The target is the [ribosomal protein bS18]-alanine N-acetyltransferase of Alysiella filiformis, an enzyme that acetylates the amino terminus of a ribosomal protein.

Target sequence: MLHIRPATAHDLPSLAHIDQYNNPHPWQIAQFSGSLQSPHTHIWLGETQGEICTFIVWQTLFNETELHLIATAPNHRQQGFASQLINTMLAANPNNRFFLEVRQSNLAAQKLYAKHGFHIIAQRNNYYGNEHAIIMEKSC

The binder is a nanobody, numbered sequentially along its chain rather than by an antibody scheme.

Starting sequence: EVQLVESGGGQVETGGSLRLSCQASGSFPRPYDMAWFRQRPGKEREFVATIDYFETEITYGSSVKGRFTISRDNAKSTVYLQMNSLKPEDTAVYYCYARRLLSESWGQGTQVTVSS

Predicted starting complex, target first:
Amino acid sequence: MLHIRPATAHDLPSLAHIDQYNNPHPWQIAQFSGSLQSPHTHIWLGETQGEICTFIVWQTLFNETELHLIATAPNHRQQGFASQLINTMLAANPNNRFFLEVRQSNLAAQKLYAKHGFHIIAQRNNYYGNEHAIIMEKSC
Amino acid sequence: EVQLVESGGGQVETGGSLRLSCQASGSFPRPYDMAWFRQRPGKEREFVATIDYFETEITYGSSVKGRFTISRDNAKSTVYLQMNSLKPEDTAVYYCYARRLLSESWGQGTQVTVSS
């Protein structure tokens, strides 16, 4: 059973550790700390059997919420944990518009977001030879 | 909507250095990614360097890698381009660029002229 709660400063090393395995450009403690101290940014995590295994970072301004980062430790994937965190973000921000960017090749994440009501609204070209990003939206 | 104002352009001799600044203002609380582009005489606008808001992804165009450094100060809403070992082919109008999701903005440009 996943227990979901807001992150605190003591949790940040665990989040950085998880992100190393989930992000080609992993956030370090400094990025998590900056986000934790931001008044509009929220970090929530999930733990099972006392182990932090998944987290989500989002920013809410007015009626818009942006998903910034979501990750699940490799040994805890495919158990619906990311979906539970997405639902947490959605429930915390009723009547909002939600936005995210996802790599074009990350079909699993795109499928996950589509199941939660996100749809593709644009492609953002990467001018540098890196992979294009897909922008998705969920409306009220 | 973010508004961008570049500064720091000017004339410098080959081998010299300049530092460009770009200040962002407006609907600011979003974590904009920032970039520099340039347009050389008679050429199309080309990518120079980019830095994301969280400073976890920094990329350079091949013609400037090793000579130019992009950085940012989020407290001041400012991005910088340190240009060292300048060459005449670096002569261009340099544009600041910001993007987040569907939003993008361009600065007015600042001229850099590198004399022989």

The target's site spans strands bearing Gln59, Leu61, Glu64, Glu66, His68, Phe99 and Ile135, a stretch including His25, Trp27 and Gln31, and a loop carrying Tyr127 and Tyr128. Every structure here, and every gain, loss or tie, is a computational estimate rather than a measurement. Each variant makes swaps in the parent, the best nanobody so far.

What happens with R30F in CDR1 and E57T in CDR2?

Result: Predicted affinity falls sharply, and the variant has no reliable binding pose. In the parent, Arg30 forms a salt bridge with target Glu64, hydrogen-bonds to Gln59 and rests on Leu61, while binder Glu57 meets target His25 and Asn130. Phenylalanine can supply neither the charge nor the side-chain hydrogen bond, but either swap could be responsible.

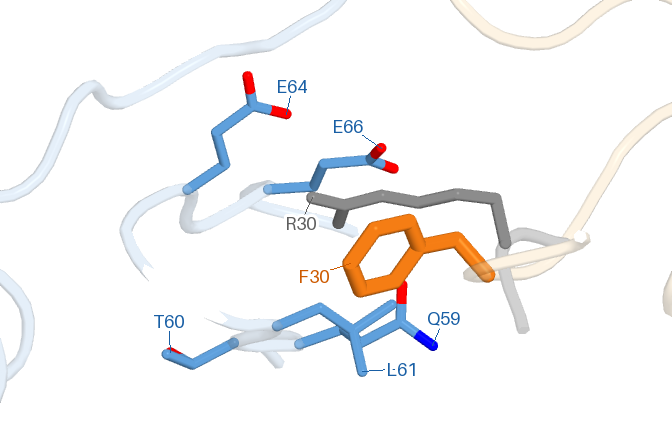
R30F, laid onto the parent's pose near target Gln59, Leu61 and Glu64, with the old side chain gray, the new one orange and target residues blue. Throughout, dashed lines are the polar contacts of just the one model drawn; the discussion ignores those that don't recur across predictions.

How does R30G fare alongside L101F in CDR3?

Result: There is a steep fall in predicted affinity, with no dependable pose. Glycine removes the side chain that reaches target Glu64. Binder Leu101 lies against target Phe99 and Ile135, where a rigid ring may be too bulky, though the two effects cannot be separated.

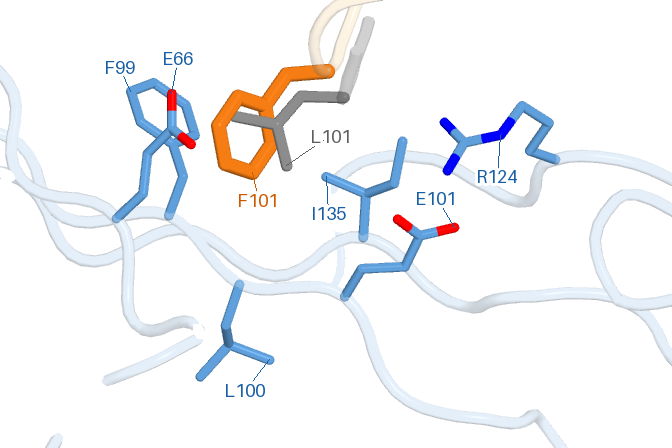
L101F beside target Glu66, Phe99 and Ile135.

What about L101V and L102I, side by side in CDR3?

Result: Predicted affinity falls a long way, and the binder's placement becomes uncertain. The parent's leucines touch target Phe99, Ile135 and Ala122. Both replacements stay hydrophobic but branch closer to the backbone, so shape seems to matter at one or both positions.

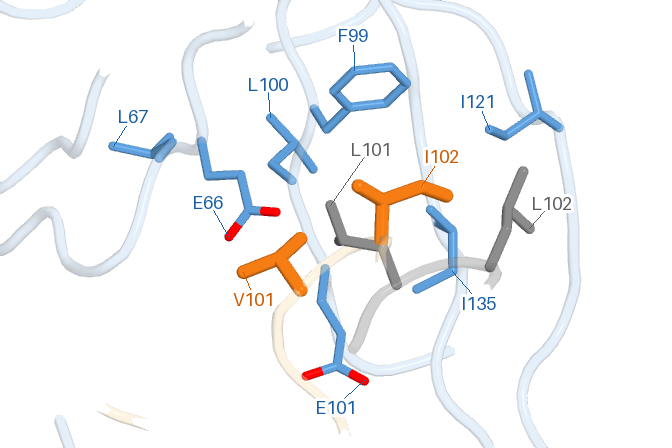
L101V and L102I near target Phe99, Ile121 and Ile135.

What do F54Y and T59Q do in the CDR2 region?

Result: Predicted affinity rises, and this variant becomes the parent. Binder Phe54 sits against target Trp27 and His68. Tyr54 keeps the Trp27 contact, hydrogen-bonds to His68 and bonds through its backbone to Gln31. The binder's Gln59 leans on target Tyr128, as threonine did. The added hydroxyl is a plausible source of the gain, but neither swap is tested alone.

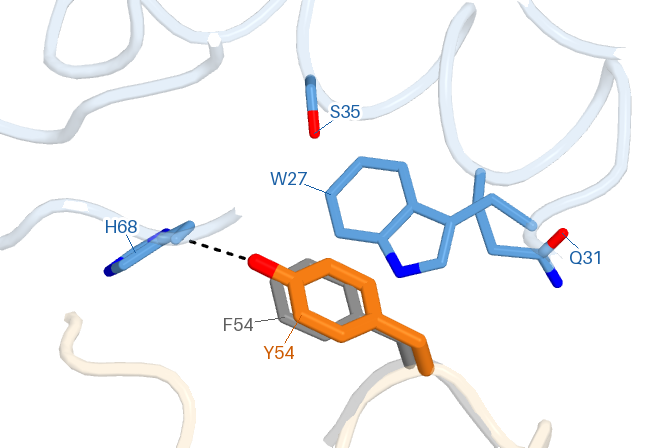
F54Y among target Trp27, Gln31 and His68.

Does T50N, at the start of CDR2, make a difference?

Result: Predicted affinity holds level, so the parent stays. Binder Thr50 only grazes target Tyr127 in this model, and asparagine only grazes Tyr128. Exchanging one small polar residue for another probably matters little at so light a contact.

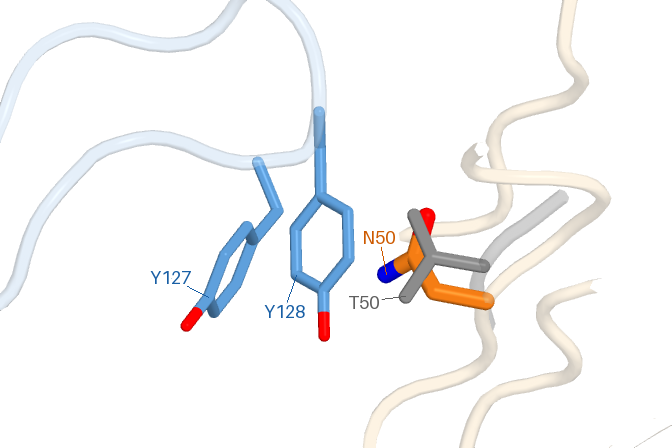
T50N next to target Tyr127 and Tyr128.

What follows from Y54L in CDR2 with L101H in CDR3?

Result: Predicted affinity falls heavily, and no convincing pose emerges. Leucine lacks the ring and hydroxyl that Tyr54 presents to target Trp27 and His68. Histidine puts a polar ring where binder Leu101 nestles against target Glu66 and Phe99. This pair alone cannot tell us which matters.

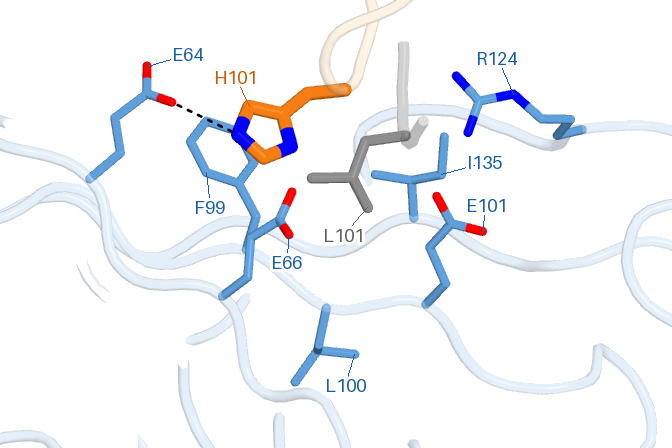
L101H near target Glu66, Phe99 and Ile135.

How about two alanines, P29A in CDR1 and Y97A at the base of CDR3?

Result: Predicted affinity falls. Binder Pro29 skims target His40, Gln59 and Leu61, whereas Ala29 settles on Leu61 and makes a backbone hydrogen bond to Gln59. Ala97 loses the tyrosine's contact with target Tyr127, and binder Phe28 parts from target Phe62. Lost aromatic packing may outweigh the gain at position 29.

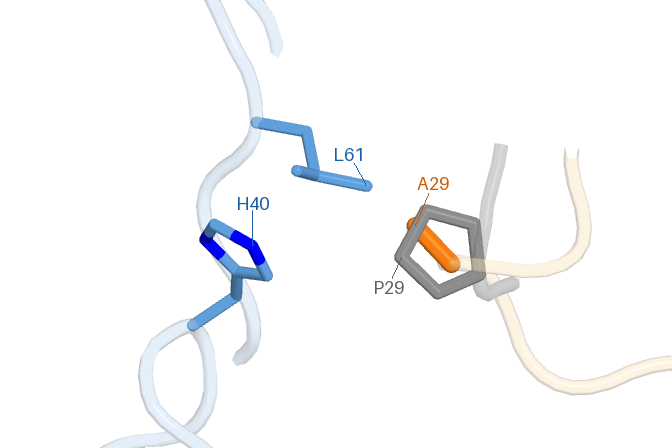
P29A beside target His40 and Leu61.

What if E57G in CDR2 accompanies L101I in CDR3?

Result: The fall in predicted affinity is large, and the pose is unresolved. Glycine removes the side chain lying on target His25 and may loosen the loop. Isoleucine reshapes the residue facing target Glu66 and Phe99. Every variant that changes Leu101 has fared badly, though always with a second swap present.

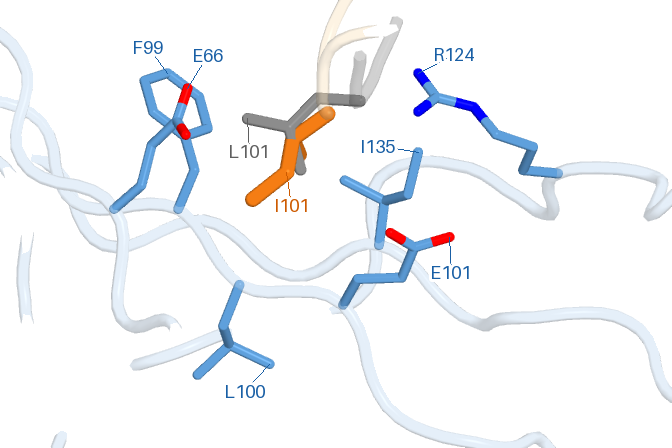
L101I near target Glu66, Phe99 and Ile135.

What does Y54L do by itself?

Result: Predicted affinity falls sharply, again without a trustworthy pose. This swap is enough to account for the earlier outcome with L101H, which therefore says little about histidine. Since both phenylalanine and tyrosine support a pose, the surface around target Trp27 and His68 seems to prefer a flat ring to a branched aliphatic chain.

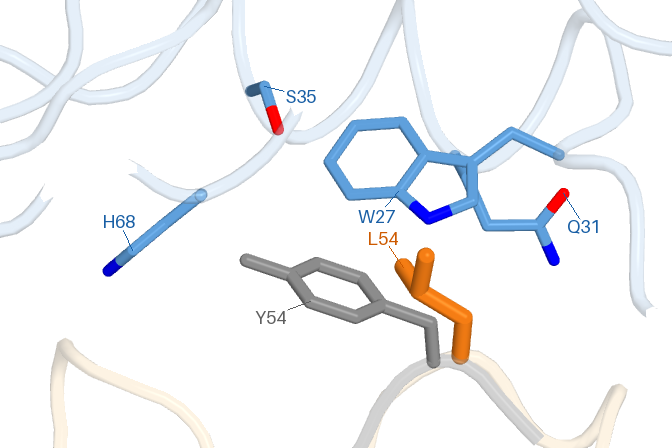
Y54L, laid onto the parent's pose by target Trp27, Gln31 and His68.

What comes of E57D, which shortens a CDR2 side chain by one carbon?

Result: Predicted affinity rises, and Asp57 is carried into the new parent. Both glutamate and aspartate lie against target His25, so the contacts do not explain the gain. A shorter acid may offer the same charge with less flexibility to give up on binding.

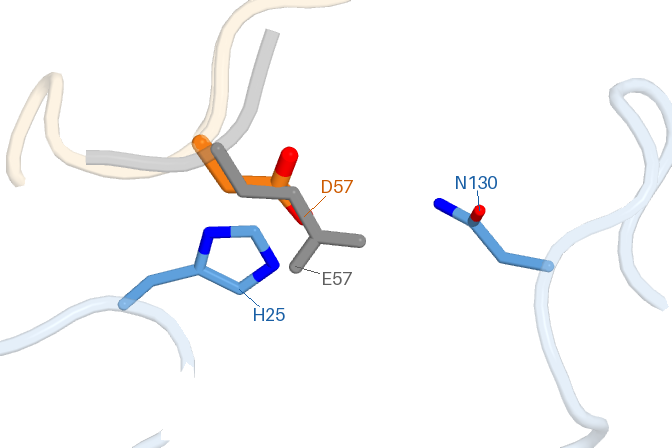
E57D with target His25 and Asn130.

How do R30N in CDR1 and Y97L at the base of CDR3 perform?

Result: Predicted affinity falls steeply. Binder Asn30 makes a backbone hydrogen bond to target Gln59, but arginine's salt bridge to Glu64 is gone. Leu97 fails to hold target Tyr127, and binder Leu102 slips off target Ile121. The losses echo earlier variants at positions 30 and 97, without isolating either.

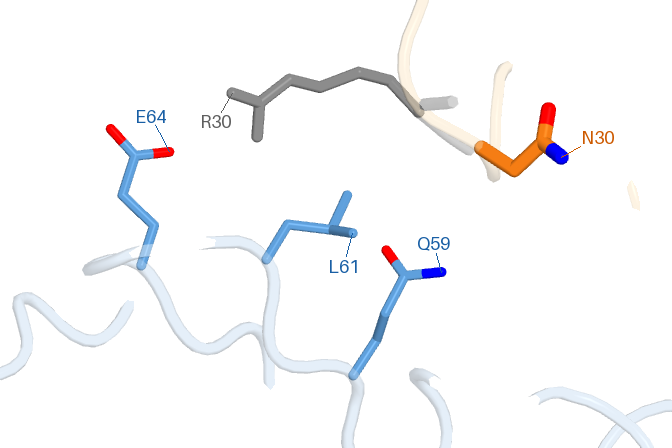
R30N near target Gln59, Leu61 and Glu64.

What is the effect of P29T alone in CDR1?

Result: Predicted affinity is essentially unchanged, and the parent keeps its proline. Pro29 touches target His40 and Leu61. Threonine retains Leu61 and trades His40 for a backbone hydrogen bond to target Gln59, apparently an even exchange.

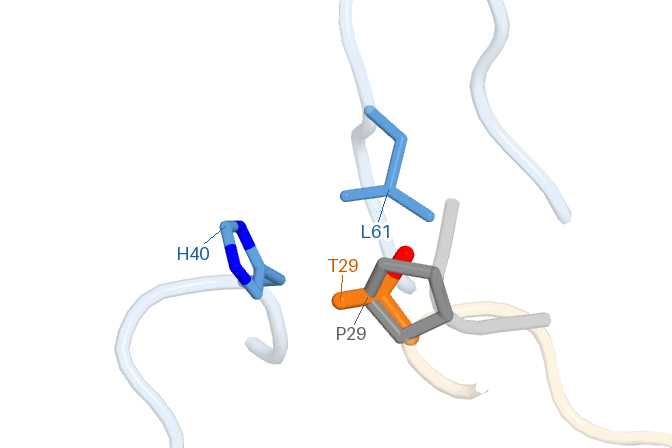
P29T beside target His40 and Leu61.

And if P29T is combined with T50M in CDR2?

Result: Predicted affinity again stays about the same, and neither swap is kept. This time Thr29 merely brushes target Gln59 and Leu61, so its hydrogen bond looks undependable. Binder Met50 rests on target Tyr128, as Thr50 does in this parent. Both positions seem to allow some variety.

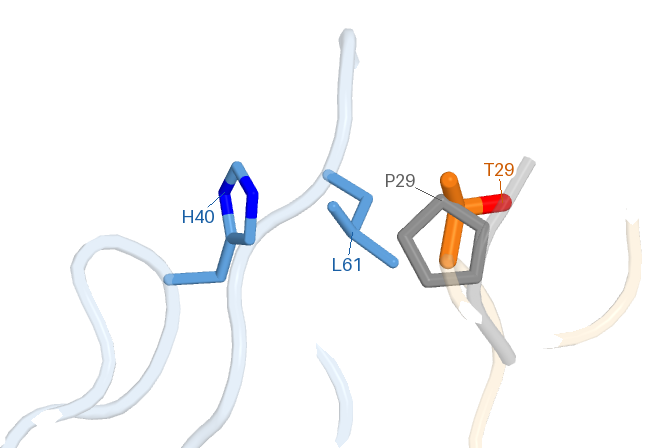
P29T in the double variant, near target His40 and Leu61.

What happens when CDR1 takes F28L and D33P?

Result: Predicted affinity falls drastically, leaving no credible pose. Neither Phe28 nor Asp33 holds a steady target contact in this parent, so direct contacts offer no explanation. They may support the loop's shape, which proline in particular could disturb by restricting the backbone and removing its amide hydrogen.

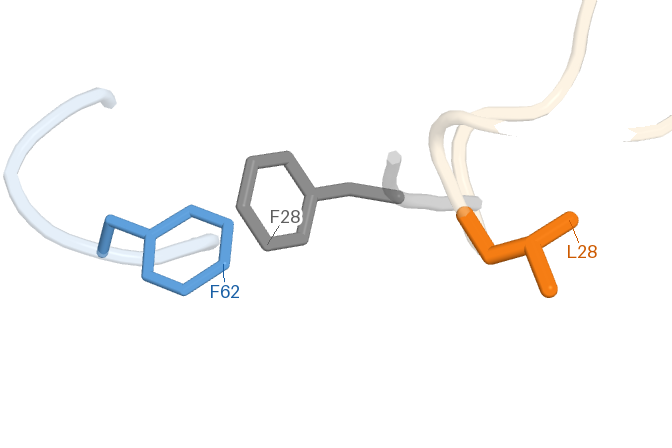
F28L near target Phe62.

What about R99H and R100L in CDR3?

Result: A large fall in predicted affinity follows. Binder Arg99 sits close to the like-charged target Arg124, while touching it and hydrogen-bonding to Tyr128. His99 eases that repulsion and hydrogen-bonds to Arg124, but loses Tyr128. Meanwhile binder Arg100's salt bridges to target Glu64 and Glu66 give way to a leucine that hardly reaches Glu66. Leaving those acids without this partner is a likely cost, though the swaps are not separated.

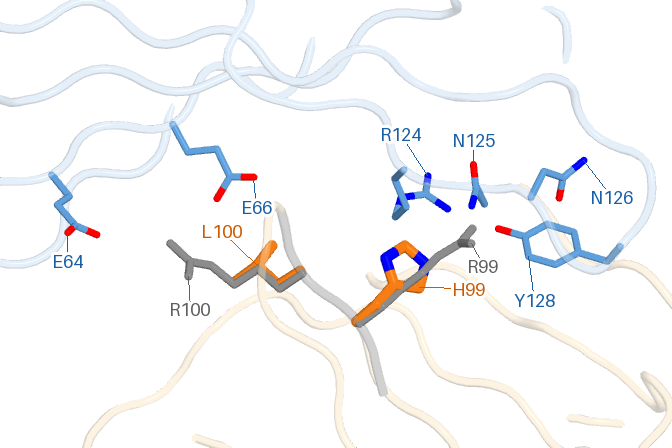
R99H and R100L among target Glu64, Glu66, Arg124 and Tyr128.

Where do T50V and Y54M in CDR2 lead?

Result: Predicted affinity falls. Val50 loses steady contact with target Tyr128. Met54 lies against target Trp27 and Gln31 and keeps the backbone bond to Gln31, but gives up His68. Binder Thr56 also leaves target Trp27, and binder Arg100 loses its bridge to Glu64. Flexible methionine may mimic the ring better than leucine does, yet only in part.

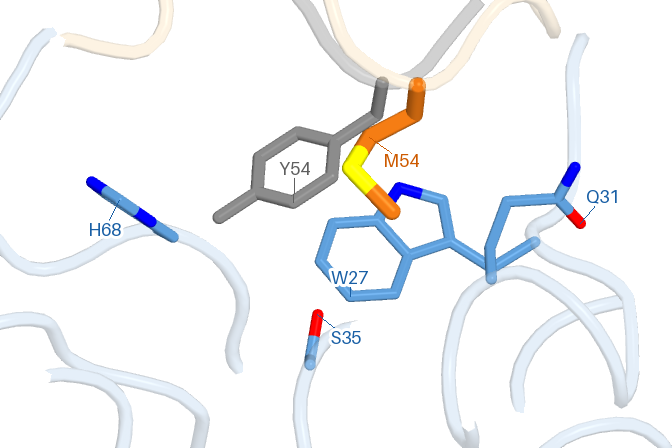
Y54M among target Trp27, Gln31 and His68.

What do T50M and T56L bring to CDR2?

Result: Predicted affinity rises, and both swaps are kept. Met50 has no lasting target contact, whereas Thr50 touches Tyr128. Leu56 keeps threonine's contacts with target Trp27 and Gln31, and adds packing and a backbone hydrogen bond to His25. Elsewhere, binder Arg30 trades its Glu64 salt bridge for hydrogen bonds to target Gln59 and the Glu64 backbone, and Tyr54 lets go of His68. Leucine's larger nonpolar surface is the likelier cause, since T50M was neutral alongside P29T, but T56L is never tested alone.

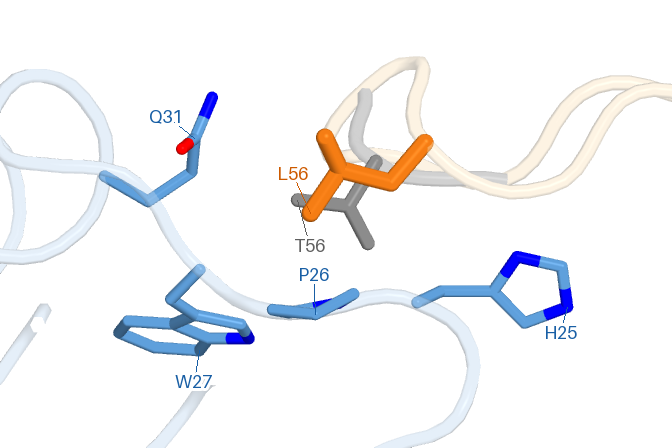
T56L against target His25, Trp27 and Gln31.

That variant is the best overall. It carries T50M, F54Y, T56L, E57D and T59Q, with a confidently modelled interface and a predicted affinity far above the starting design's.

Final sequence: EVQLVESGGGQVETGGSLRLSCQASGSFPRPYDMAWFRQRPGKEREFVAMIDYYELDIQYGSSVKGRFTISRDNAKSTVYLQMNSLKPEDTAVYYCYARRLLSESWGQGTQVTVSS

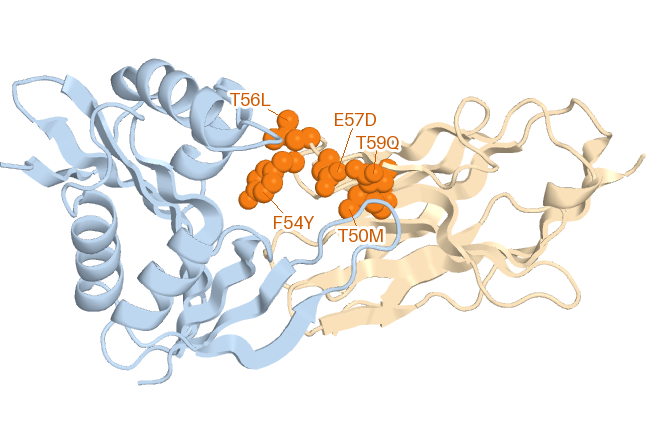
The final complex, with the target pale blue, the binder pale orange and the side chains that differ from the start as orange spheres.

So what does this target want? Around its His25, Trp27 and Gln31, the predictions favor an aromatic residue at binder position 54, leucine at 56 and aspartate over glutamate at 57. Tyrosine appears in the best design, although its bond to His68 does not persist. Facing the acidic Glu64 and Glu66, the predictions favor keeping binder Arg30 and Arg100, both of which end up bridging to Glu66. They also favor Leu101 and Leu102 against target Phe99, Ile121 and Ile135, and keeping the binder's Tyr97, while framework Phe37 and Phe47 cover the target's tyrosine loop. Binder positions 29 and 50 look more forgiving.

The clearest thing to avoid is leucine at binder position 54. On the weaker evidence of paired swaps, the predictions also disfavor removing those arginines, reshaping the CDR3 leucines, or altering Phe28 and Asp33 together.